# Reading a minibinder's interface with a CopZ zinc binding domain

The target is a bacterial CopZ zinc binding domain-containing protein, possibly just one domain of it. Its site consists mostly of strands and loops, mixing aromatic, aliphatic and polar side chains. The binder is a helical, 92-residue minibinder.

Target sequence: MKTFKNCTCCKSPWLTREDFLNDTSVELIGYQVNFSYLELGYFLFNHLDCESTIAIPADRFRDFYEGPVFSQRLTGTEFCQGLCKDFNQLDPCDRKCECAYVREIMQVIRTWPKSMQRLAQAAQG

Starting binder: NYIEKIIFALIIFASQNPKFKKLLKELQNLQYALYRDELTPEEIEEEILKILSNFKGFSDEQLIEIAQQIQERFGDDEEDFFAFQFLAEFRR

Nothing here is measured: every structure and every effect on binding is a prediction. Each step makes substitutions in the binder and is compared with the parent sequence, the best design so far.

## Step 1: S15F

Would S15F bind the target less well than the parent sequence?

Prediction: No, it would bind better. Ser15, in the binder's first helix, touches only target Leu44. Phenylalanine also reaches target Gln32, Thr53 and Phe87, plausibly covering surface that serine leaves bare. Binder Gln16 gains hydrogen bonds to target Lys5 and Thr8, and binder Lys21 to target Thr53. S15F is carried forward.

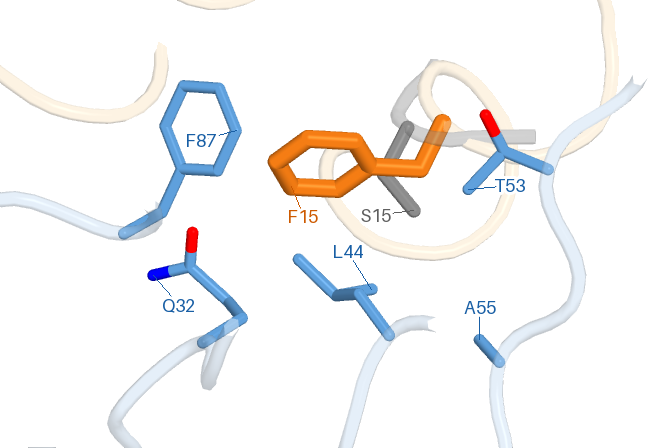
S15F (old side chain gray, new orange) with target Gln32, Leu44, Thr53 and Phe87 in blue. In every panel, a dashed line is a polar contact in that particular model; some don't hold up in repeat predictions, and the text doesn't count them.

## Step 2: F15V + Y32F

Should we prioritize F15V + Y32F when choosing binders to make?

Prediction: No, binding falls. Binder Val15 retains only target Leu44, and binder Gln16 loses its bonds to Lys5 and Thr8. In the second helix, binder Phe32 keeps tyrosine's contacts with target Phe35 and Lys85 and adds Gly76. Valine's short reach is a plausible cause, but the substitutions are not separated.

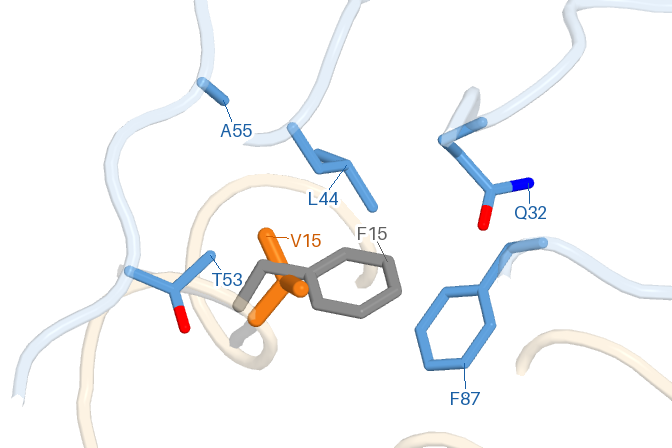
F15V with target Gln32, Leu44, Thr53 and Phe87.

## Step 3: Q28L

Does Q28L strengthen, weaken or preserve binding?

Prediction: It preserves binding. Position 28, in the binder's second helix, exchanges a hydrogen bond to target Gln32 for nonpolar contact with target Phe87. The two may be worth about the same. The parent sequence stays.

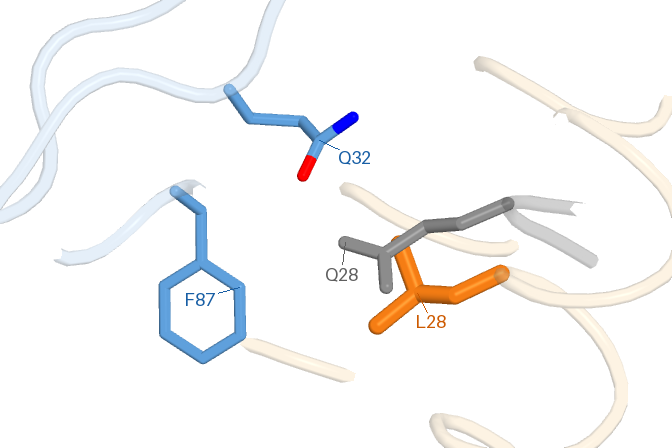
Q28L with target Gln32 and Phe87.

## Step 4: N17H + Q31H

Is N17H + Q31H a favourable change for binding?

Prediction: Yes, favourable. Asn17, in a binder loop, has no lasting target contact, whereas histidine grazes target Thr8. In the second helix, Gln31 hydrogen-bonds to target Gln32 and the Val33 backbone. His31 instead bonds to the backbone of target Phe35, retaining contact with that residue and adding Asn34. Neither substitution can be credited alone, and both are kept.

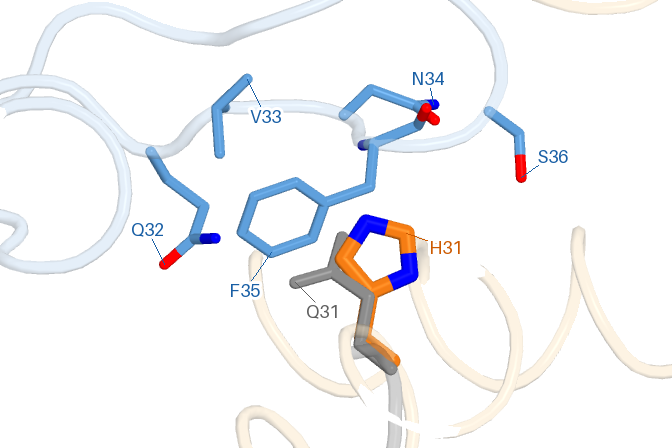
Q31H with target Gln32, Val33, Asn34 and Phe35.

## Step 5: R73M

Would R73M bind less well than the parent sequence?

Prediction: No, about as well. Binder Arg73, in the fourth helix, lies against target Tyr42 and Pro57 and forms a salt bridge with Asp59. Methionine keeps only Tyr42. The bridge seems dispensable, perhaps because water competes for both charges. Arginine remains.

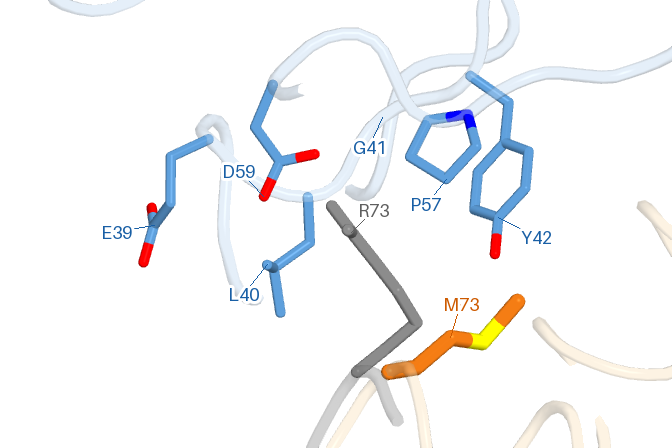
R73M with target Tyr42, Pro57 and Asp59.

## Step 6: F15L

Does F15L deserve priority?

Prediction: Not particularly, as binding is unchanged. Leucine still reaches target Gln32, Leu44 and Phe87, although it misses Thr53 and binder Gln16 loses its bonds to Lys5 and Thr8. Taken with serine and valine, this suggests that position 15 needs hydrophobic reach more than aromaticity. Phenylalanine stays.

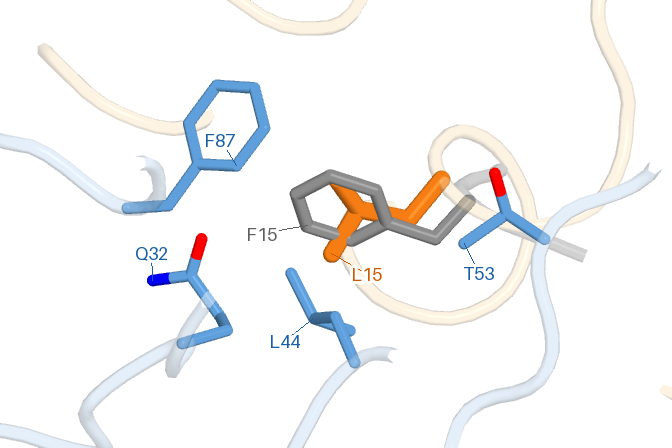
F15L with target Gln32, Leu44, Thr53 and Phe87.

## Step 7: I12R + H31N

What is our best estimate of the effect of I12R + H31N on binding?

Prediction: It weakens binding greatly. Binder Ile12, in the first helix, rests on target Gln32 and Tyr42. Arginine leaves Gln32 and, despite bonding to the Ala55 backbone, brings positive charge near target Lys5. Binder Asn31 loses target Asn34 and shifts its backbone hydrogen bond from Phe35 to Val33. Repulsion and poorer packing are plausible causes, though either substitution could contribute.

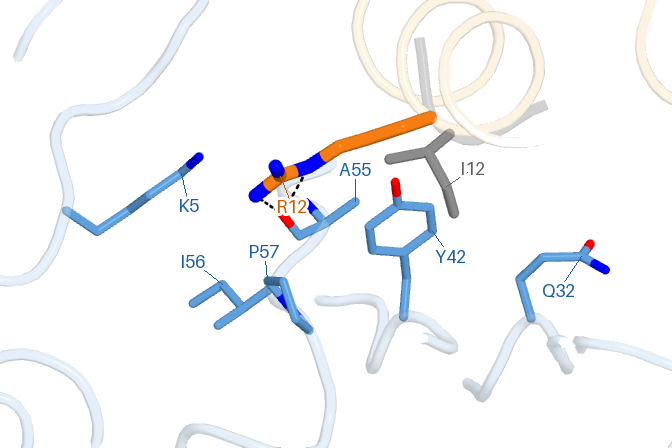
I12R with target Lys5, Gln32, Tyr42 and Ala55.

## Step 8: F74M

Is F74M favourable for binding?

Prediction: No, unfavourable. Binder Phe74, in the fourth helix, nestles against target Tyr37 and Leu40, while methionine holds no lasting target contact. Binder Gln69 also loses target Tyr42. A rigid ring probably suits this loop better than a flexible chain.

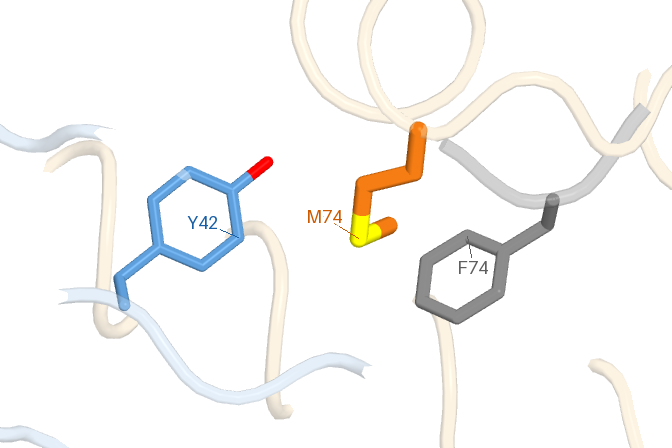
F74M, with the old binder laid onto the new pose, and target Tyr42.

## Step 9: F74Y

Would F74Y bind less well than the parent sequence?

Prediction: No, it would bind better. Tyrosine preserves the ring's contacts with target Tyr37 and Leu40 and adds a hydrogen bond to Asn34. The hydroxyl apparently finds a partner at no cost to packing. F74Y joins the parent sequence.

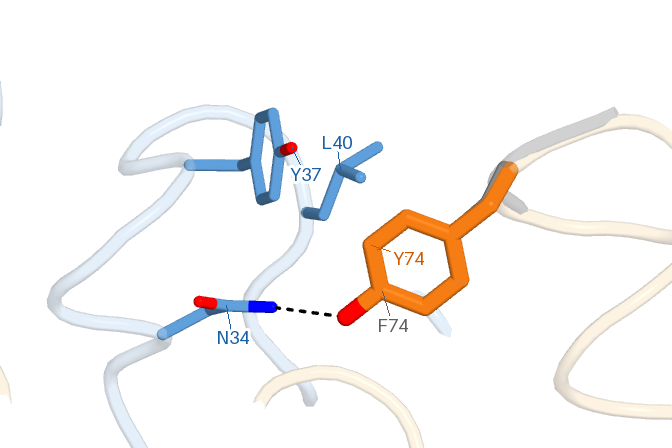
F74Y with target Asn34, Tyr37 and Leu40.

## Step 10: I6V

Should we move I6V up the queue?

Prediction: There is no particular reason to, as binding is unchanged. Neither side chain at this first-helix position engages the target, so removing a methyl group presumably matters little. Isoleucine is retained.

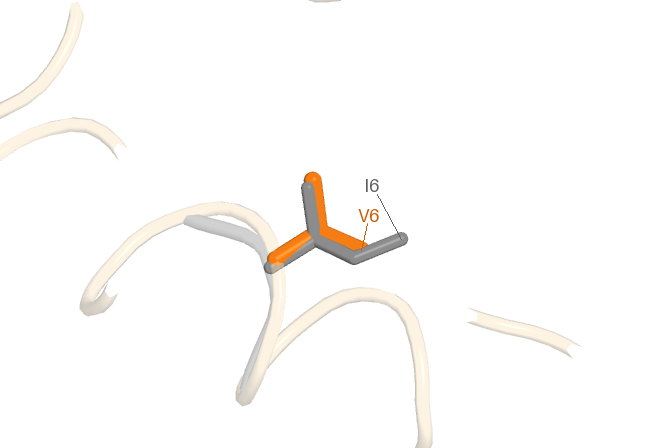
I6V, with no target residue close enough to be drawn.

## Step 11: H17D

Does H17D strengthen, weaken or preserve binding?

Prediction: It weakens binding. Aspartate loses histidine's glancing contact with target Thr8, while binder Gln16 loses Thr8 and its bond to Lys5. The loop residue may help position its neighbour, but F15L loses those Gln16 contacts harmlessly, so contacts explain this incompletely.

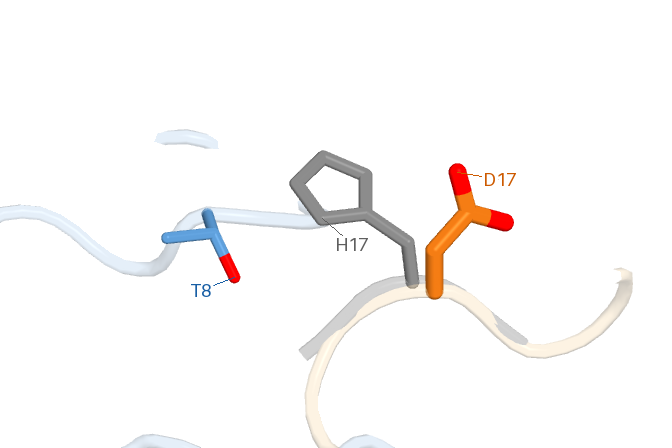
H17D with target Thr8.

## Step 12: Q16E

Could Q16E be a favourable change for binding?

Prediction: It is neutral. At the end of the binder's first helix, glutamate turns the hydrogen bond with target Lys5 into a salt bridge. It bonds to Thr8 and keeps the Ala55 backbone bond, but loses Ile54. The cost of stripping water from a charge may offset the gain. Glutamine stays.

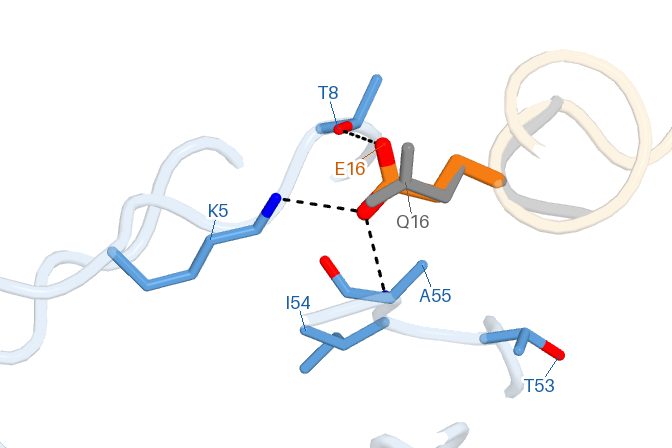
Q16E with target Lys5, Thr8, Ile54 and Ala55.

## Step 13: F8M

Would F8M bind less well than the parent sequence?

Prediction: Yes, less well. In the binder's first helix, methionine touches the same target residues as phenylalanine: Gln32, Val33, Asn34 and Tyr42. However, binder His31 loses target Asn34 and its bond to the Phe35 backbone, while binder Glu4 gains backbone bonds nearby. The flat ring may fit more closely and help seat His31.

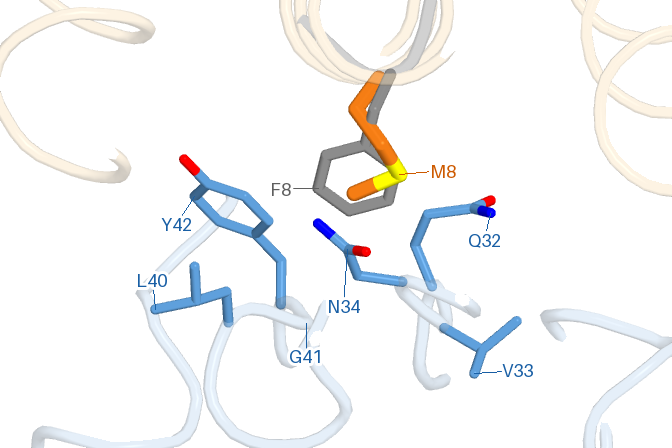
F8M with target Gln32, Val33, Asn34 and Tyr42.

## Step 14: I11F

Should we prioritize I11F?

Prediction: No, binding falls sharply. Binder Ile11, in the first helix, sits against target Gln32. Phenylalanine reaches Phe87 as well, but binder Phe15 loses both of those partners and His31 loses target Asn34. The larger side chain seems to crowd out its neighbour.

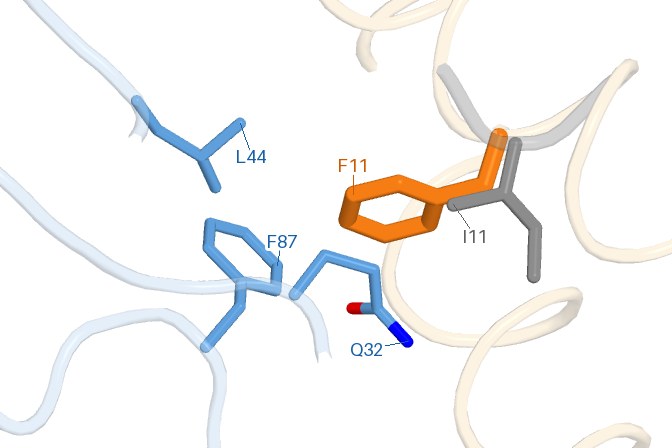
I11F with target Gln32, Leu44 and Phe87.

## Step 15: I12S

How do we expect I12S to affect binding?

Prediction: It weakens binding greatly. Serine still touches target Tyr42 but no longer Gln32, and binder Arg73 slips off Tyr42. This single substitution shows that position 12 matters in itself. Serine and arginine both give up Gln32, suggesting a need for isoleucine's compact, nonpolar bulk.

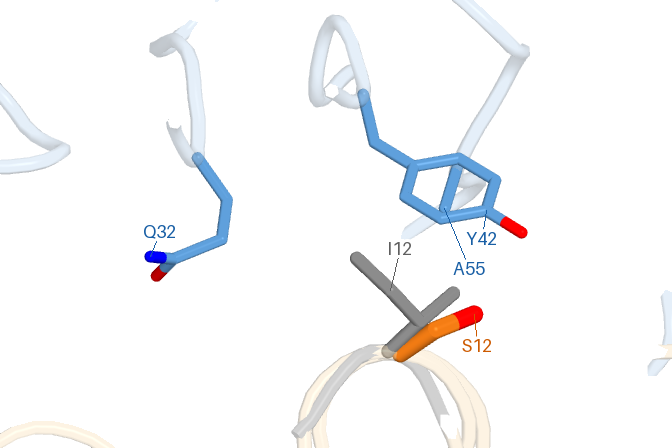
I12S with target Gln32, Tyr42 and Ala55.

## Step 16: Y35F

Is Y35F favourable for binding?

Prediction: It is neither favourable nor harmful. Binder Tyr35, in the second helix, contacts target Phe35, Arg73 and Thr75, hydrogen-bonding to the Thr75 backbone. Phenylalanine gives up that bond and target Arg73 but gains Gly76. The hydroxyl appears to contribute little. The parent sequence stands.

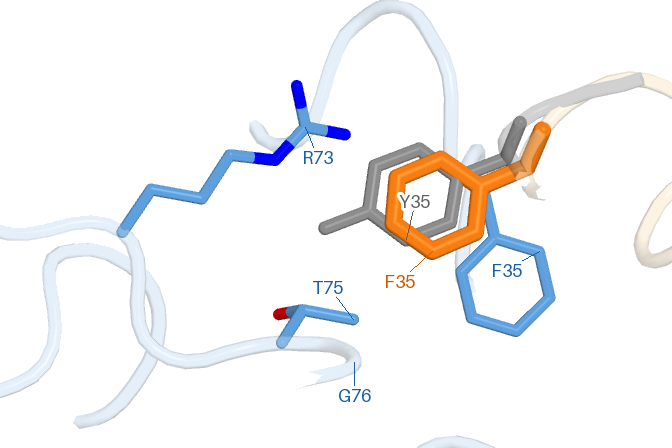
Y35F with target Phe35, Arg73, Thr75 and Gly76.

## Step 17: Y32F + R73H

Would Y32F + R73H bind less well than the parent sequence?

Prediction: Yes, less well. Binder Phe32 keeps target Phe35 and Lys85. Binder His73 retains Tyr42 and Pro57, and trades the Asp59 salt bridge for hydrogen bonds to Tyr42 and the Leu40 backbone. Since R73M tolerates losing that bridge, the contacts offer no clear explanation. Y32F also features in the weaker variant of step 2, but is never tested alone.

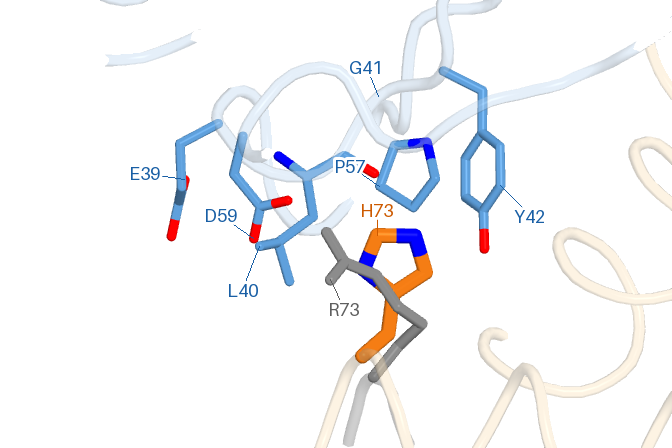
R73H with target Leu40, Tyr42, Pro57 and Asp59.

## Step 18: Y35Q

Should Y35Q take priority?

Prediction: There is no particular reason, as binding is unchanged. Of tyrosine's partners, glutamine keeps only target Phe35, and binder Arg36 loses its bond to the target Gly76 backbone. Even the ring seems optional here, suggesting that this part of the interface carries little load. Tyrosine remains.

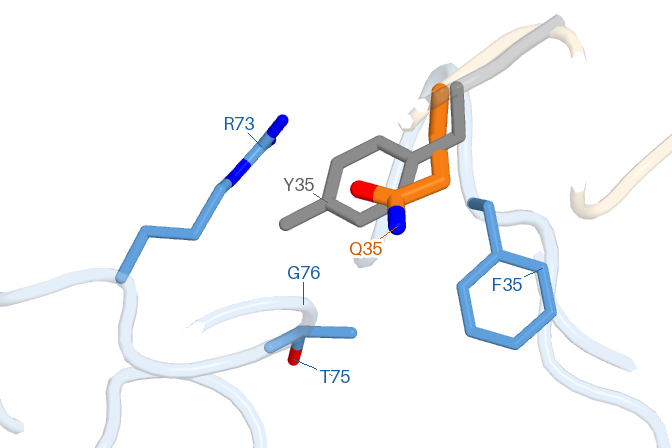
Y35Q with target Phe35, Arg73, Thr75 and Gly76.

## What this target wants from a binder

The best design carries S15F + N17H + Q31H + F74Y. It is predicted to bind far better than the starting design, with a confidently modelled interface.

Final binder: NYIEKIIFALIIFAFQHPKFKKLLKELQNLHYALYRDELTPEEIEEEILKILSNFKGFSDEQLIEIAQQIQERYGDDEEDFFAFQFLAEFRR

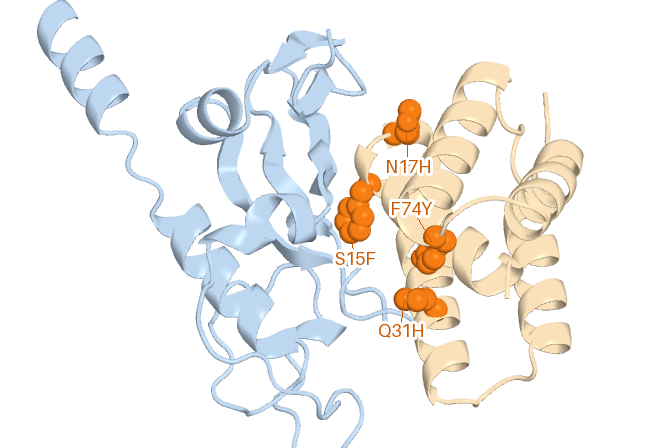
The final complex, target pale blue and binder pale orange, with side chains that differ from the start as orange spheres.

The predictions favor a closely fitted hydrophobic face on the binder's first helix, gathered around target Gln32, Tyr42, Leu44 and Phe87. That means an aromatic ring at binder position 8, isoleucines at 11 and 12, and phenylalanine or leucine at 15. They also favor tyrosine at 74, combining a ring against target Tyr37 and Leu40 with a hydrogen bond to Asn34. The histidines at 17 and 31 are favored as a pair.

Binder positions 6, 16, 28, 35 and 73 each tolerate at least one alternative, and neither salt bridge examined brings a clear predicted advantage. The predictions argue against extra bulk at 11, a small polar residue at 12, methionine at 8 or 74, and aspartate at 17. Arginine at 12, valine at 15, asparagine at 31, phenylalanine at 32 and histidine at 73 warrant caution, although each is seen only alongside another substitution.